# Minibinder variants against an HTH marR-type domain-containing protein

The target was an HTH marR-type domain-containing protein.

Target sequence: MDQLAQAAALYYRNFAAVAAERDLTLMQGKMLGLLRRPMPMRSLADLLACDASNVTGIVDRLAARGLVRREADPSDRRVKRVILTEEGEETVRQIRSELMSNLTGLEGLGEEDRRSFQRLLGQVLPAVSV

Starting binder: MSRPARDVLALVVLAFPRLRDQSDRFRRNIARLASGLVDDAEFRQILKELVFNIVIAGGTPEEIRRLRQ

Co-folded model of the target and the binder:
């Protein structure tokens, strides 16, 4: 439905704007948000739904800005992990804080919304209703 | 249901096929909402976390463009 597509696009556009305030592309911001701990590049590719060459490009750009670094996995040197630098961690905190502050419309949700959400969730997500 | 809640539900529906198997946080948050055991404050916090989970790991630009086509 157009309403579902428009609602989804609004949240992604909002996140993209928050990232752009810090000179980050949407994908760069997404990668930073995933790096709560060191992660293998293949795990990042899976979560971002992009191929290995795209992940490498994003990592290169973030590393050039001092926001991430690469390291070899201690248990398998063939595996590269990506880790936030201190500046990268601060950038993620700023992005998360601003995105959460933009969600003020959720502060008014109460019992009626909660019950309706739970009911509809079970209707639209088959694995949940069983 | 209010519009903000409908918007989040739409995001969940969009992201579910991919994130149900790829994000433990997404799955756990969905299960908590489905349990019916969260209060209003927890509900609001979980929805905020879901929005963050989804915009970080779900809804690639390609997926969004397809929905607009």
């Amino acid at each position: 439905m157009d309403q579902l597509a428009q609602a989804a696009a609004l949240y992604y556009r909002n996140f993209a704007a928050v990232a752009a305030e810090r000179d980050l592309t949407l994908m760069q911001g997404k990668m930073l948000g995933l790096l709560r701990r060191p992660m293998p590049m293949r795990s990042l590719a899976d979560l971002l739904a992009c191929d290995a060459s795209n992940v490498t490009g994003i990592v290169d750009r973030l590393a050039a800005r001092g926001l991430v670094r690469r390291e070899a996995d201690p248990s398998d040197r063939r595996v590269k992990r990506v880790i936030l630098t201190e500046e990268g961690e601060e950038t993620v905190r700023q992005i998360r804080s601003e995105l959460m502050s933009n969600l003020t419309g959720l502060e008014g949700l109460g019992e009626e919304d909660r019950r309706s959400f739970q009911r509809l969730l079970g209707q639209v997500l088959p694995a949940v209703s069983v | 249901m209010s519009r903000p809640a409908r918007d989040v539900l739409a995001l969940v529906v969009l992201a579910f096929p991919r994130l149900r198997d790829q994000s433990d946080r997404f799955r756990r948050n969905i299960a908590r909402l489905a349990s019916g055991l969260v209060d209003d404050a927890e509900f609001r916090q979980i929805l905020k976390e879901l929005v963050f989970n989804i915009v970080i790991a779900g809804g690639t630009p390609e997926e969004i463009r397809r929905l607009r086509q």

All structures were computed, so every effect on binding is a prediction and not a measurement.

## Helix 3 and its neighbors

Variant 1 made the edit N53E in the starting binder, which served as the first reference. Asn53, on binder helix 3, had no consistent contact with the target. N53E was expected to improve binding, and this variant became the reference.

Glu53 found no consistent partner either, while binder Ile56 stopped resting against target Lys30 and binder Pro61 left target Leu26. These contacts did not explain the gain.

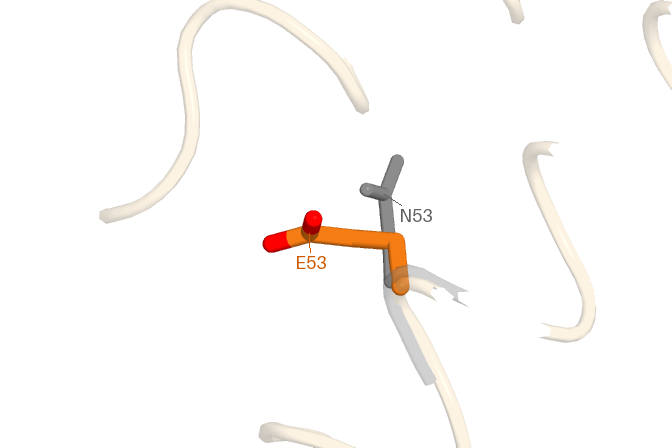
Close-up of N53E, with the old side chain gray and the new one orange; target residues, blue in close-ups, are too distant to appear here. Here and below, any dashes link polar atoms that lie close in one sampled model; the text counts only contacts that most of the models share.

Variant 2 was F43W+L47A, both on helix 3. Binder Phe43 had been nestled among target Leu109, Asp113, Arg114 and Phe117, and binder Leu47 had leaned on that same Phe117. Predicted affinity after F43W+L47A stood below that of the reference, and the pair was dropped.

Trp43 kept all its partners except target Asp113, whereas Ala47 lost target Phe117 and only grazed Leu106. Binder Val38 also lost its backbone hydrogen bond to target Arg114. The larger ring may have crowded this region, or alanine may have left a hydrophobic gap, but the two effects could not be separated.

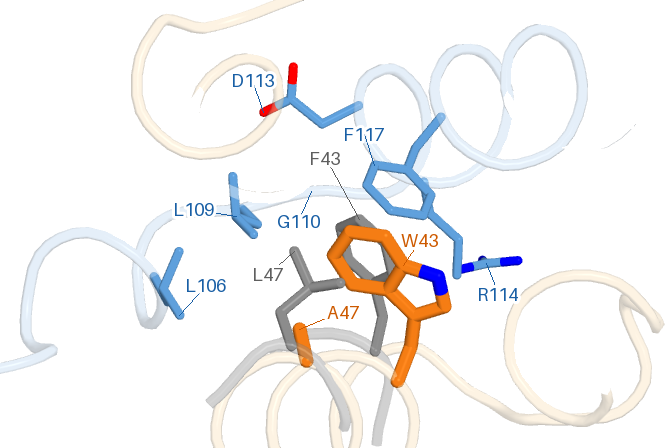
F43W+L47A with target Leu106, Leu109, Asp113, Arg114 and Phe117.

Variant 3 was D7E+F43M. Asp7, on binder helix 1, had touched target Ala7, and binder Phe43 had occupied its site among target Leu109, Asp113, Arg114 and Phe117. The computed binding call for D7E+F43M was essentially no change, so the reference stayed.

The longer Glu7 kept target Ala7 and reached Tyr11 with a hydrogen bond. Met43 exchanged target Phe117 for Gly110, while binder Ala5 picked up Phe117 and binder Val8 lost it. Flexible, nonpolar methionine was plausibly a fair substitute for the ring, although a gain from one edit could have hidden a loss from the other.

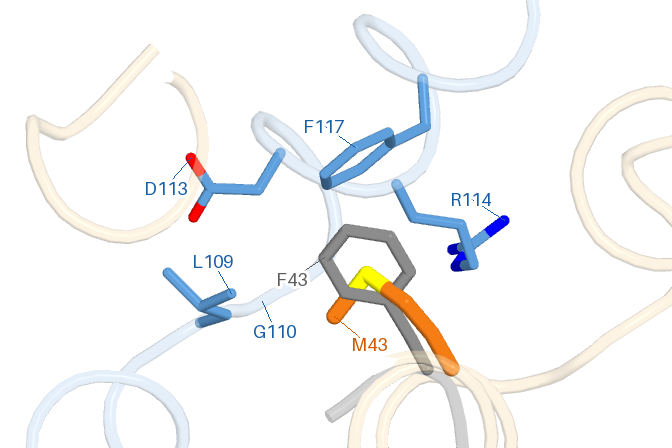
F43M with target Leu109, Gly110, Asp113, Arg114 and Phe117.

## Helix 1 and the C-terminal end of helix 3

Variant 4 was A5R. Ala5, near the start of binder helix 1, had sat against target Leu109 and Asp113. A5R was expected to weaken binding greatly and was not kept.

Arg5 formed a salt bridge with target Asp113 but lost Leu109, and binder Met1 came away from target Asp113, Ser116 and Phe117. The long side chain probably displaced the binder's N-terminus from a surface that alanine had allowed it to approach closely. A new charge pair can cost more in packing than it returns.

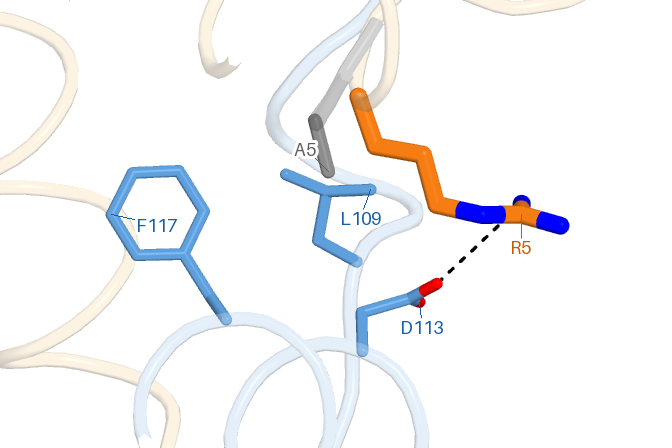
A5R with target Leu109, Asp113 and Phe117.

Variant 5 was R18L. Arg18, farther along binder helix 1, had hydrogen-bonded to the backbone of target Asp46 and Leu47. Modelled affinity after R18L fell below that of the reference, and arginine was retained.

Leu18 made no lasting contact with the target. Arginine can reach backbone carbonyls and donate hydrogen bonds to them, which the shorter, nonpolar leucine side chain cannot do. Losing those bonds was the likely cause.

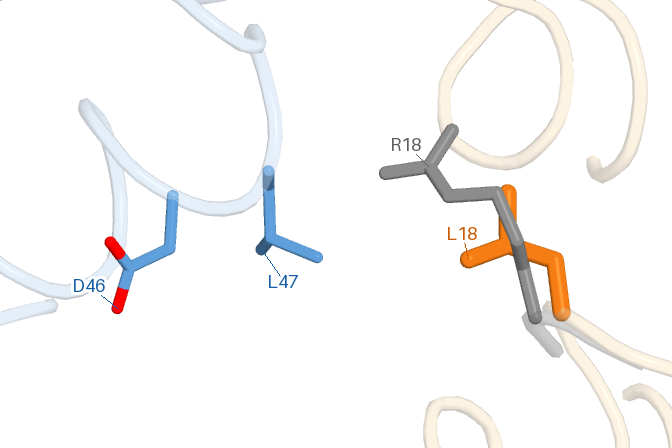
R18L with target Asp46 and Leu47.

Variant 6 was V51M+I56W, on helix 3. Binder Val51 had rested on target Tyr11 and Leu103. Binder Ile56 had met target Phe15, Gly33 and Leu34, with its backbone hydrogen-bonded to Lys30. The predicted binding call for V51M+I56W was a loss, and neither edit was carried forward.

Met51 kept the same partners. Trp56 spread over a wider target patch, including Gly29, Val92, Ile95, Arg96 and Leu99, and bonded to the backbone of Gly29, while the bond to Lys30 disappeared. Elsewhere, binder Arg18 lost its bond to target Leu47 and binder Val8 left target Leu106. The added bulk may have shifted the whole binder, so that broader local contact came at the expense of other sites.

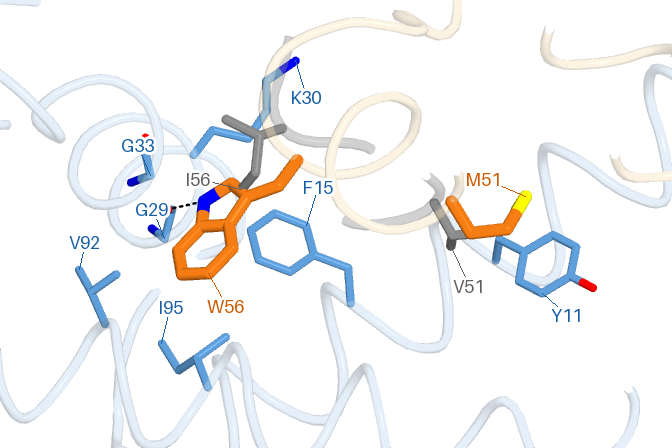
V51M+I56W with target Tyr11, Phe15, Gly29, Lys30, Gly33, Val92 and Ile95.

Variant 7 was L14A. Leu14, on binder helix 1, had only brushed target Ala8. L14A was expected to strengthen binding, and the reference became N53E+L14A.

Ala14 had no consistent target contact in this model, but binder Leu11 now reached target Leu4. Trimming a side chain that contributed little may have let helix 1 settle more comfortably against the target's N-terminal helix.

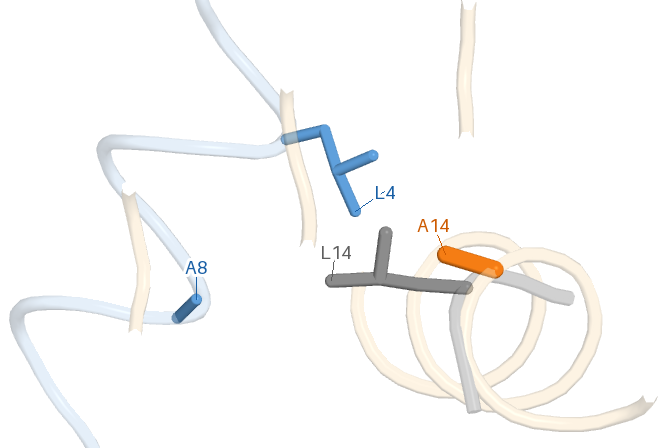
L14A with target Leu4 and Ala8.

## The faces of helices 1 and 2

Variant 8 was V12L+L33R. Val12, on binder helix 1, had made slight contact with target Leu121, and Leu33, on binder helix 2, had lain against target Phe117 and Leu121. Predicted affinity after V12L+L33R stood far below that of the reference, and the pair was discarded.

The binder could not be placed on the target with confidence, so there were no new contacts to read. A charge facing two hydrophobic residues was a plausible cause, though crowding by Leu12 could also have contributed.

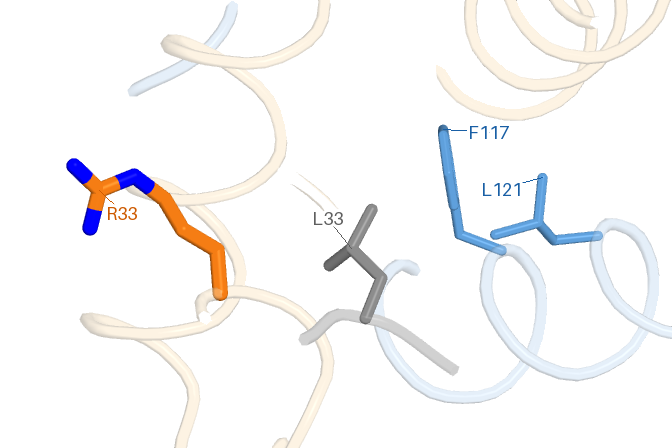
L33R, laid onto the reference's pose, with target Phe117 and Leu121.

Variant 9 was P4A+L33K. Binder Pro4 had skimmed target Gly105, Leu106 and Leu109, while binder Leu33 had covered target Phe117 and Leu121. The computed binding call for P4A+L33K was a large loss, leaving the reference in place.

Ala4 kept the same faint contacts. Lys33 only grazed target Phe117, Gln118 and Leu121, and binder Phe52 lost target Met100. Together with variant 8, this suggested that the patch opposite position 33 preferred a nonpolar partner to a positive charge, although neither variant changed that position alone.

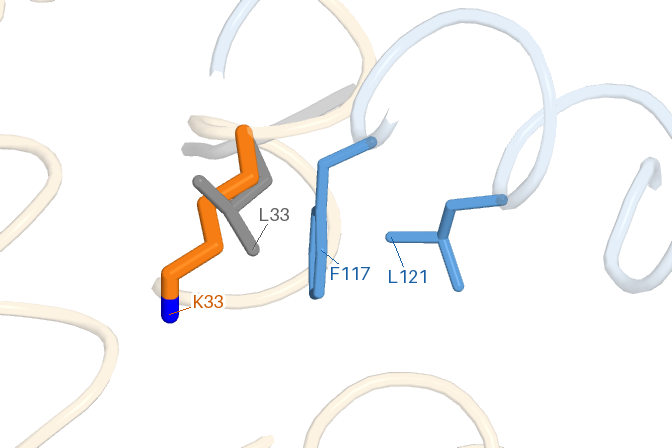
L33K with target Phe117 and Leu121.

Variant 10 was Q22T. Gln22, toward the end of binder helix 1, had touched target Leu47. Q22T was expected to leave binding about as it was, and it was not adopted.

Thr22 still touched target Leu47. Binder Ile30 gained target Leu121, while binder Lys48 lost target Met100. Either polar side chain seemed able to supply the modest contact at position 22.

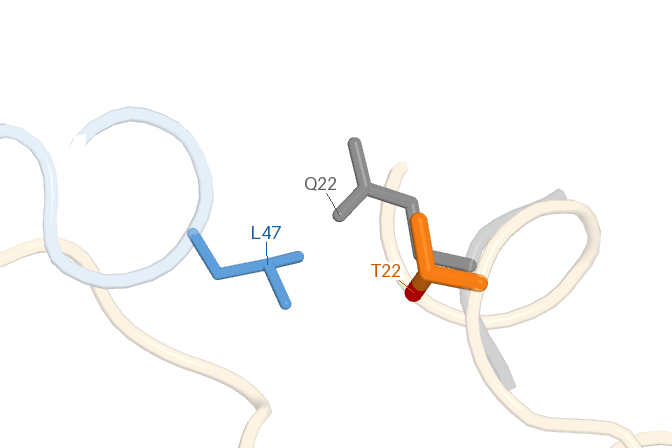
Q22T with target Leu47.

Variant 11 was V8I+R25E. Binder Val8 had rested on target Phe117, and binder Arg25, on helix 2, had lain against target Arg36, bringing like charges together. Modelled affinity after V8I+R25E was roughly level with that of the reference, which was retained.

Ile8 added target Tyr11 and Leu106, and Glu25 formed a salt bridge with target Arg36. Binder Leu11 gained target Ala7 and binder Phe52 lost target Met100. The contacts looked favorable on balance and did not explain the flat result. One possibility was that the new salt bridge offered little over the interactions both charges could make with water.

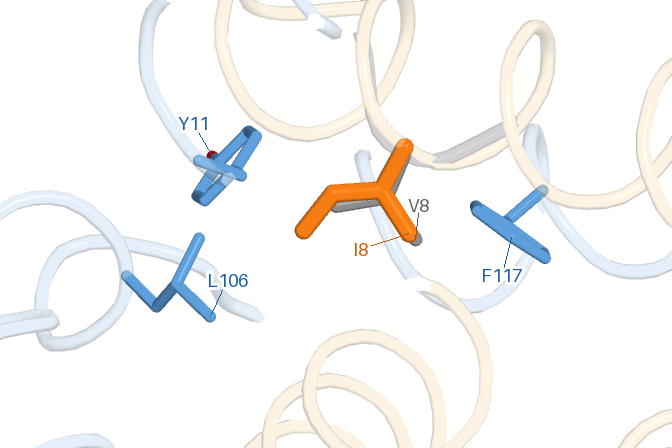
V8I with target Tyr11, Leu106 and Phe117.

Variant 12 was I30W. Ile30, on binder helix 2, had been in contact with target Val128. The predicted binding call for I30W was a loss, so isoleucine stayed.

Trp30 met target Leu121 and Leu125 but gave up Val128. Its partners were still hydrophobic, so the likelier problem was shape, with the broad indole fitting less well than the compact, branched isoleucine.

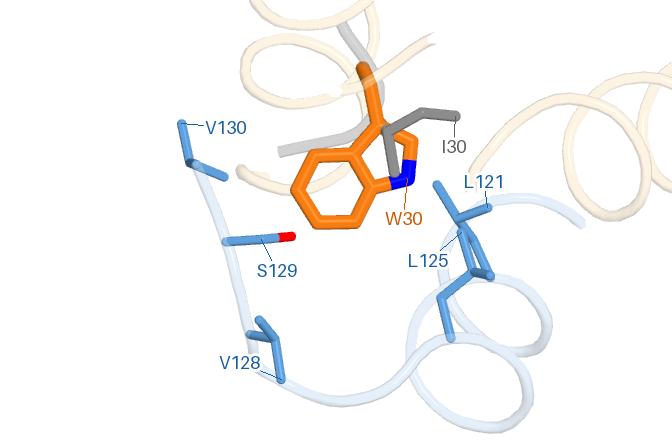
I30W with target Leu121, Leu125, Val128, Ser129 and Val130.

Variant 13 was F16W. Phe16, on binder helix 1, had lain across target Leu125 and Val128. F16W was expected to make little difference to binding, and the reference was unchanged.

Trp16 held the same partners. Binder Ala34 gained a backbone hydrogen bond to target Gln118, while binder Leu33 lost target Leu121. This site apparently had room for either aromatic ring without rewarding the larger one.

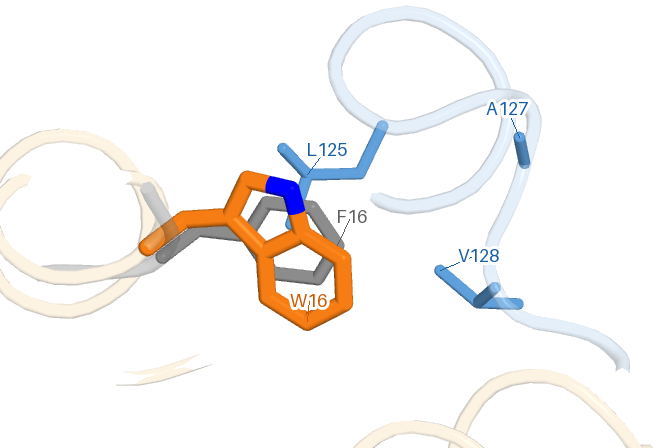
F16W with target Leu125, Ala127 and Val128.

## The start of helix 3 and the region around helix 4

Variant 14 was D40H+F43D. Binder Asp40 had touched target Gly110 and Glu111, hydrogen-bonded to the Glu111 backbone and formed a salt bridge with target Arg114. Binder Phe43 had sat among target Leu109, Asp113, Arg114 and Phe117. Predicted affinity after D40H+F43D lay far below that of the reference, and both edits were dropped.

The model gave no reliable placement of the binder. Histidine would lack the negative charge that paired with target Arg114, and aspartate would put a charge where a hydrophobic ring had been. Either change, or both, could have been responsible.

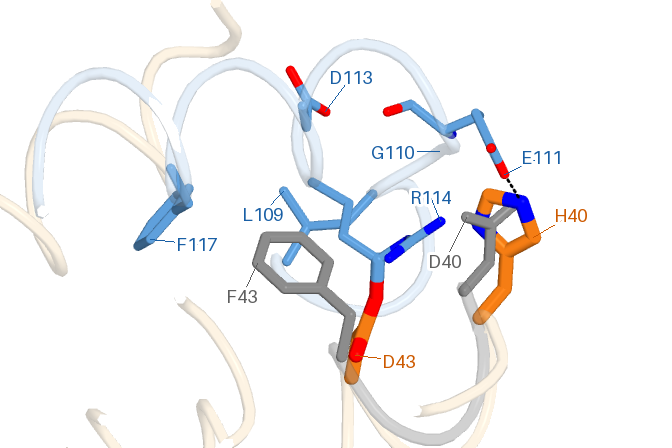
D40H+F43D with target Leu109, Gly110, Glu111, Asp113, Arg114 and Phe117.

Variant 15 was F16W+G59P. Binder Phe16 had contacted target Leu125 and Val128. Gly59, in the binder loop between helices 3 and 4, had made a backbone hydrogen bond to target Tyr12. F16W+G59P was expected to improve binding, and both edits entered the reference.

Trp16 and Pro59 preserved those interactions. Binder Arg6 gained a backbone hydrogen bond to target Gln3, and binder Val8 and Leu11 reached target Tyr11 and Ala7, respectively. Losses included the backbone bond from binder Ile56 to target Lys30. Because F16W alone had been neutral, the gain probably came from G59P or from the combination. Proline restricts the backbone far more than glycine and may have steadied the loop in its bound shape.

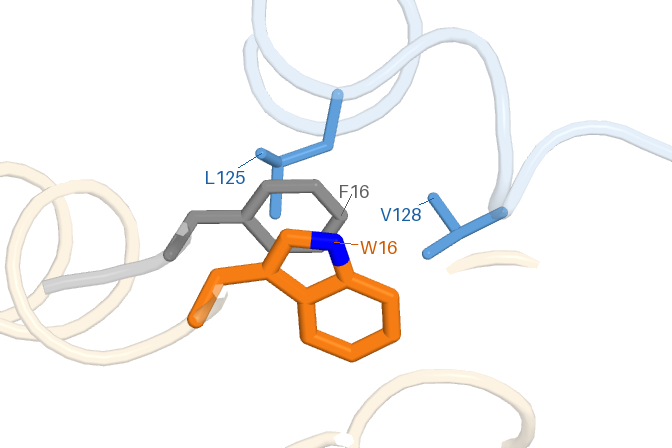
F16W with target Leu125 and Val128.

Variant 16 was R44P+L67Y. Arg44, on binder helix 3, had lain along target Glu107 and Leu109 and bonded to the Leu109 backbone. Leu67, on binder helix 4, had just reached target Leu4. The computed binding call for R44P+L67Y was no appreciable change, and the pair was not carried forward.

Pro44 only brushed target Leu106, Glu107 and Leu109, and Tyr67 had no lasting partner. Binder Asp40 lost its bond to the target Glu111 backbone, while binder Lys48 gained one to the backbone of target Met100. The contacts did not readily explain this tolerance, though that new bond may have offset some of the losses.

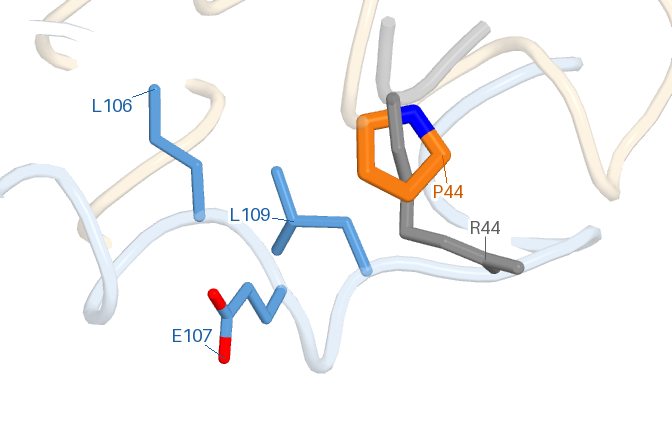
R44P with target Leu106, Glu107 and Leu109.

## The whole interface

The best design was variant 15, carrying L14A+F16W+N53E+G59P. Its predicted binding was far better than that of the start, and its interface was modelled with confidence.

Final binder: MSRPARDVLALVVAAWPRLRDQSDRFRRNIARLASGLVDDAEFRQILKELVFEIVIAGPTPEEIRRLRQ

In this model, binder Ala14 touched target Leu4, and binder Glu53 formed a salt bridge with target Arg36. That bridge offered a possible reason for the effect of N53E, although it had not appeared in variant 1.

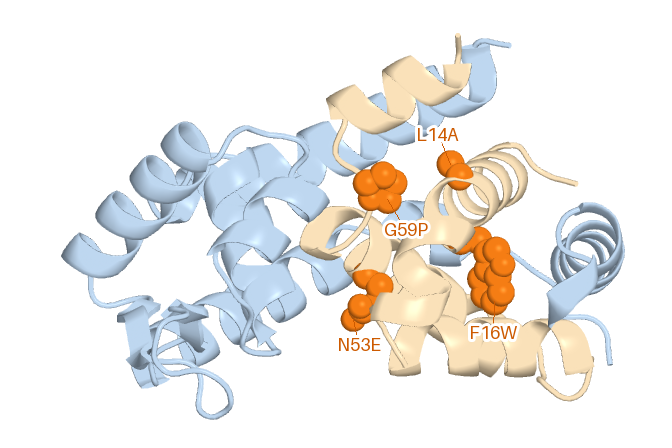
The whole final complex, with the target pale blue, the binder pale orange and the side chains that differ from the start as orange spheres.

The predictions favored a binder that covered two hydrophobic regions of the target. Binder Val8, Leu9, Leu33, Phe43 and Leu47 surrounded target Phe117, with Trp16 and Ile30 extending the cover to target Val128. Binder Val51, Phe52, Val55 and Ile56 met the region around target Tyr11, Phe15, Leu99 and Leu103. The preferred binder side chains were nonpolar at 33 and 43, aromatic at 16, compact and branched at 30, and small at 5 and 14, probably with proline at 59.

Among polar binder residues, the predictions favored arginine at 18 for bonding to the target backbone and glutamate at 53. Aspartate at 40, opposite target Arg114, also looked worth keeping, while positions 22, 25 and 44 tolerated the edits tried. The edits to avoid, by these predictions, were A5R, R18L and I30W. On the weaker evidence of paired edits, so were a positive charge at 33, a negative charge at 43, F43W together with L47A, and added bulk at 51 and 56 together.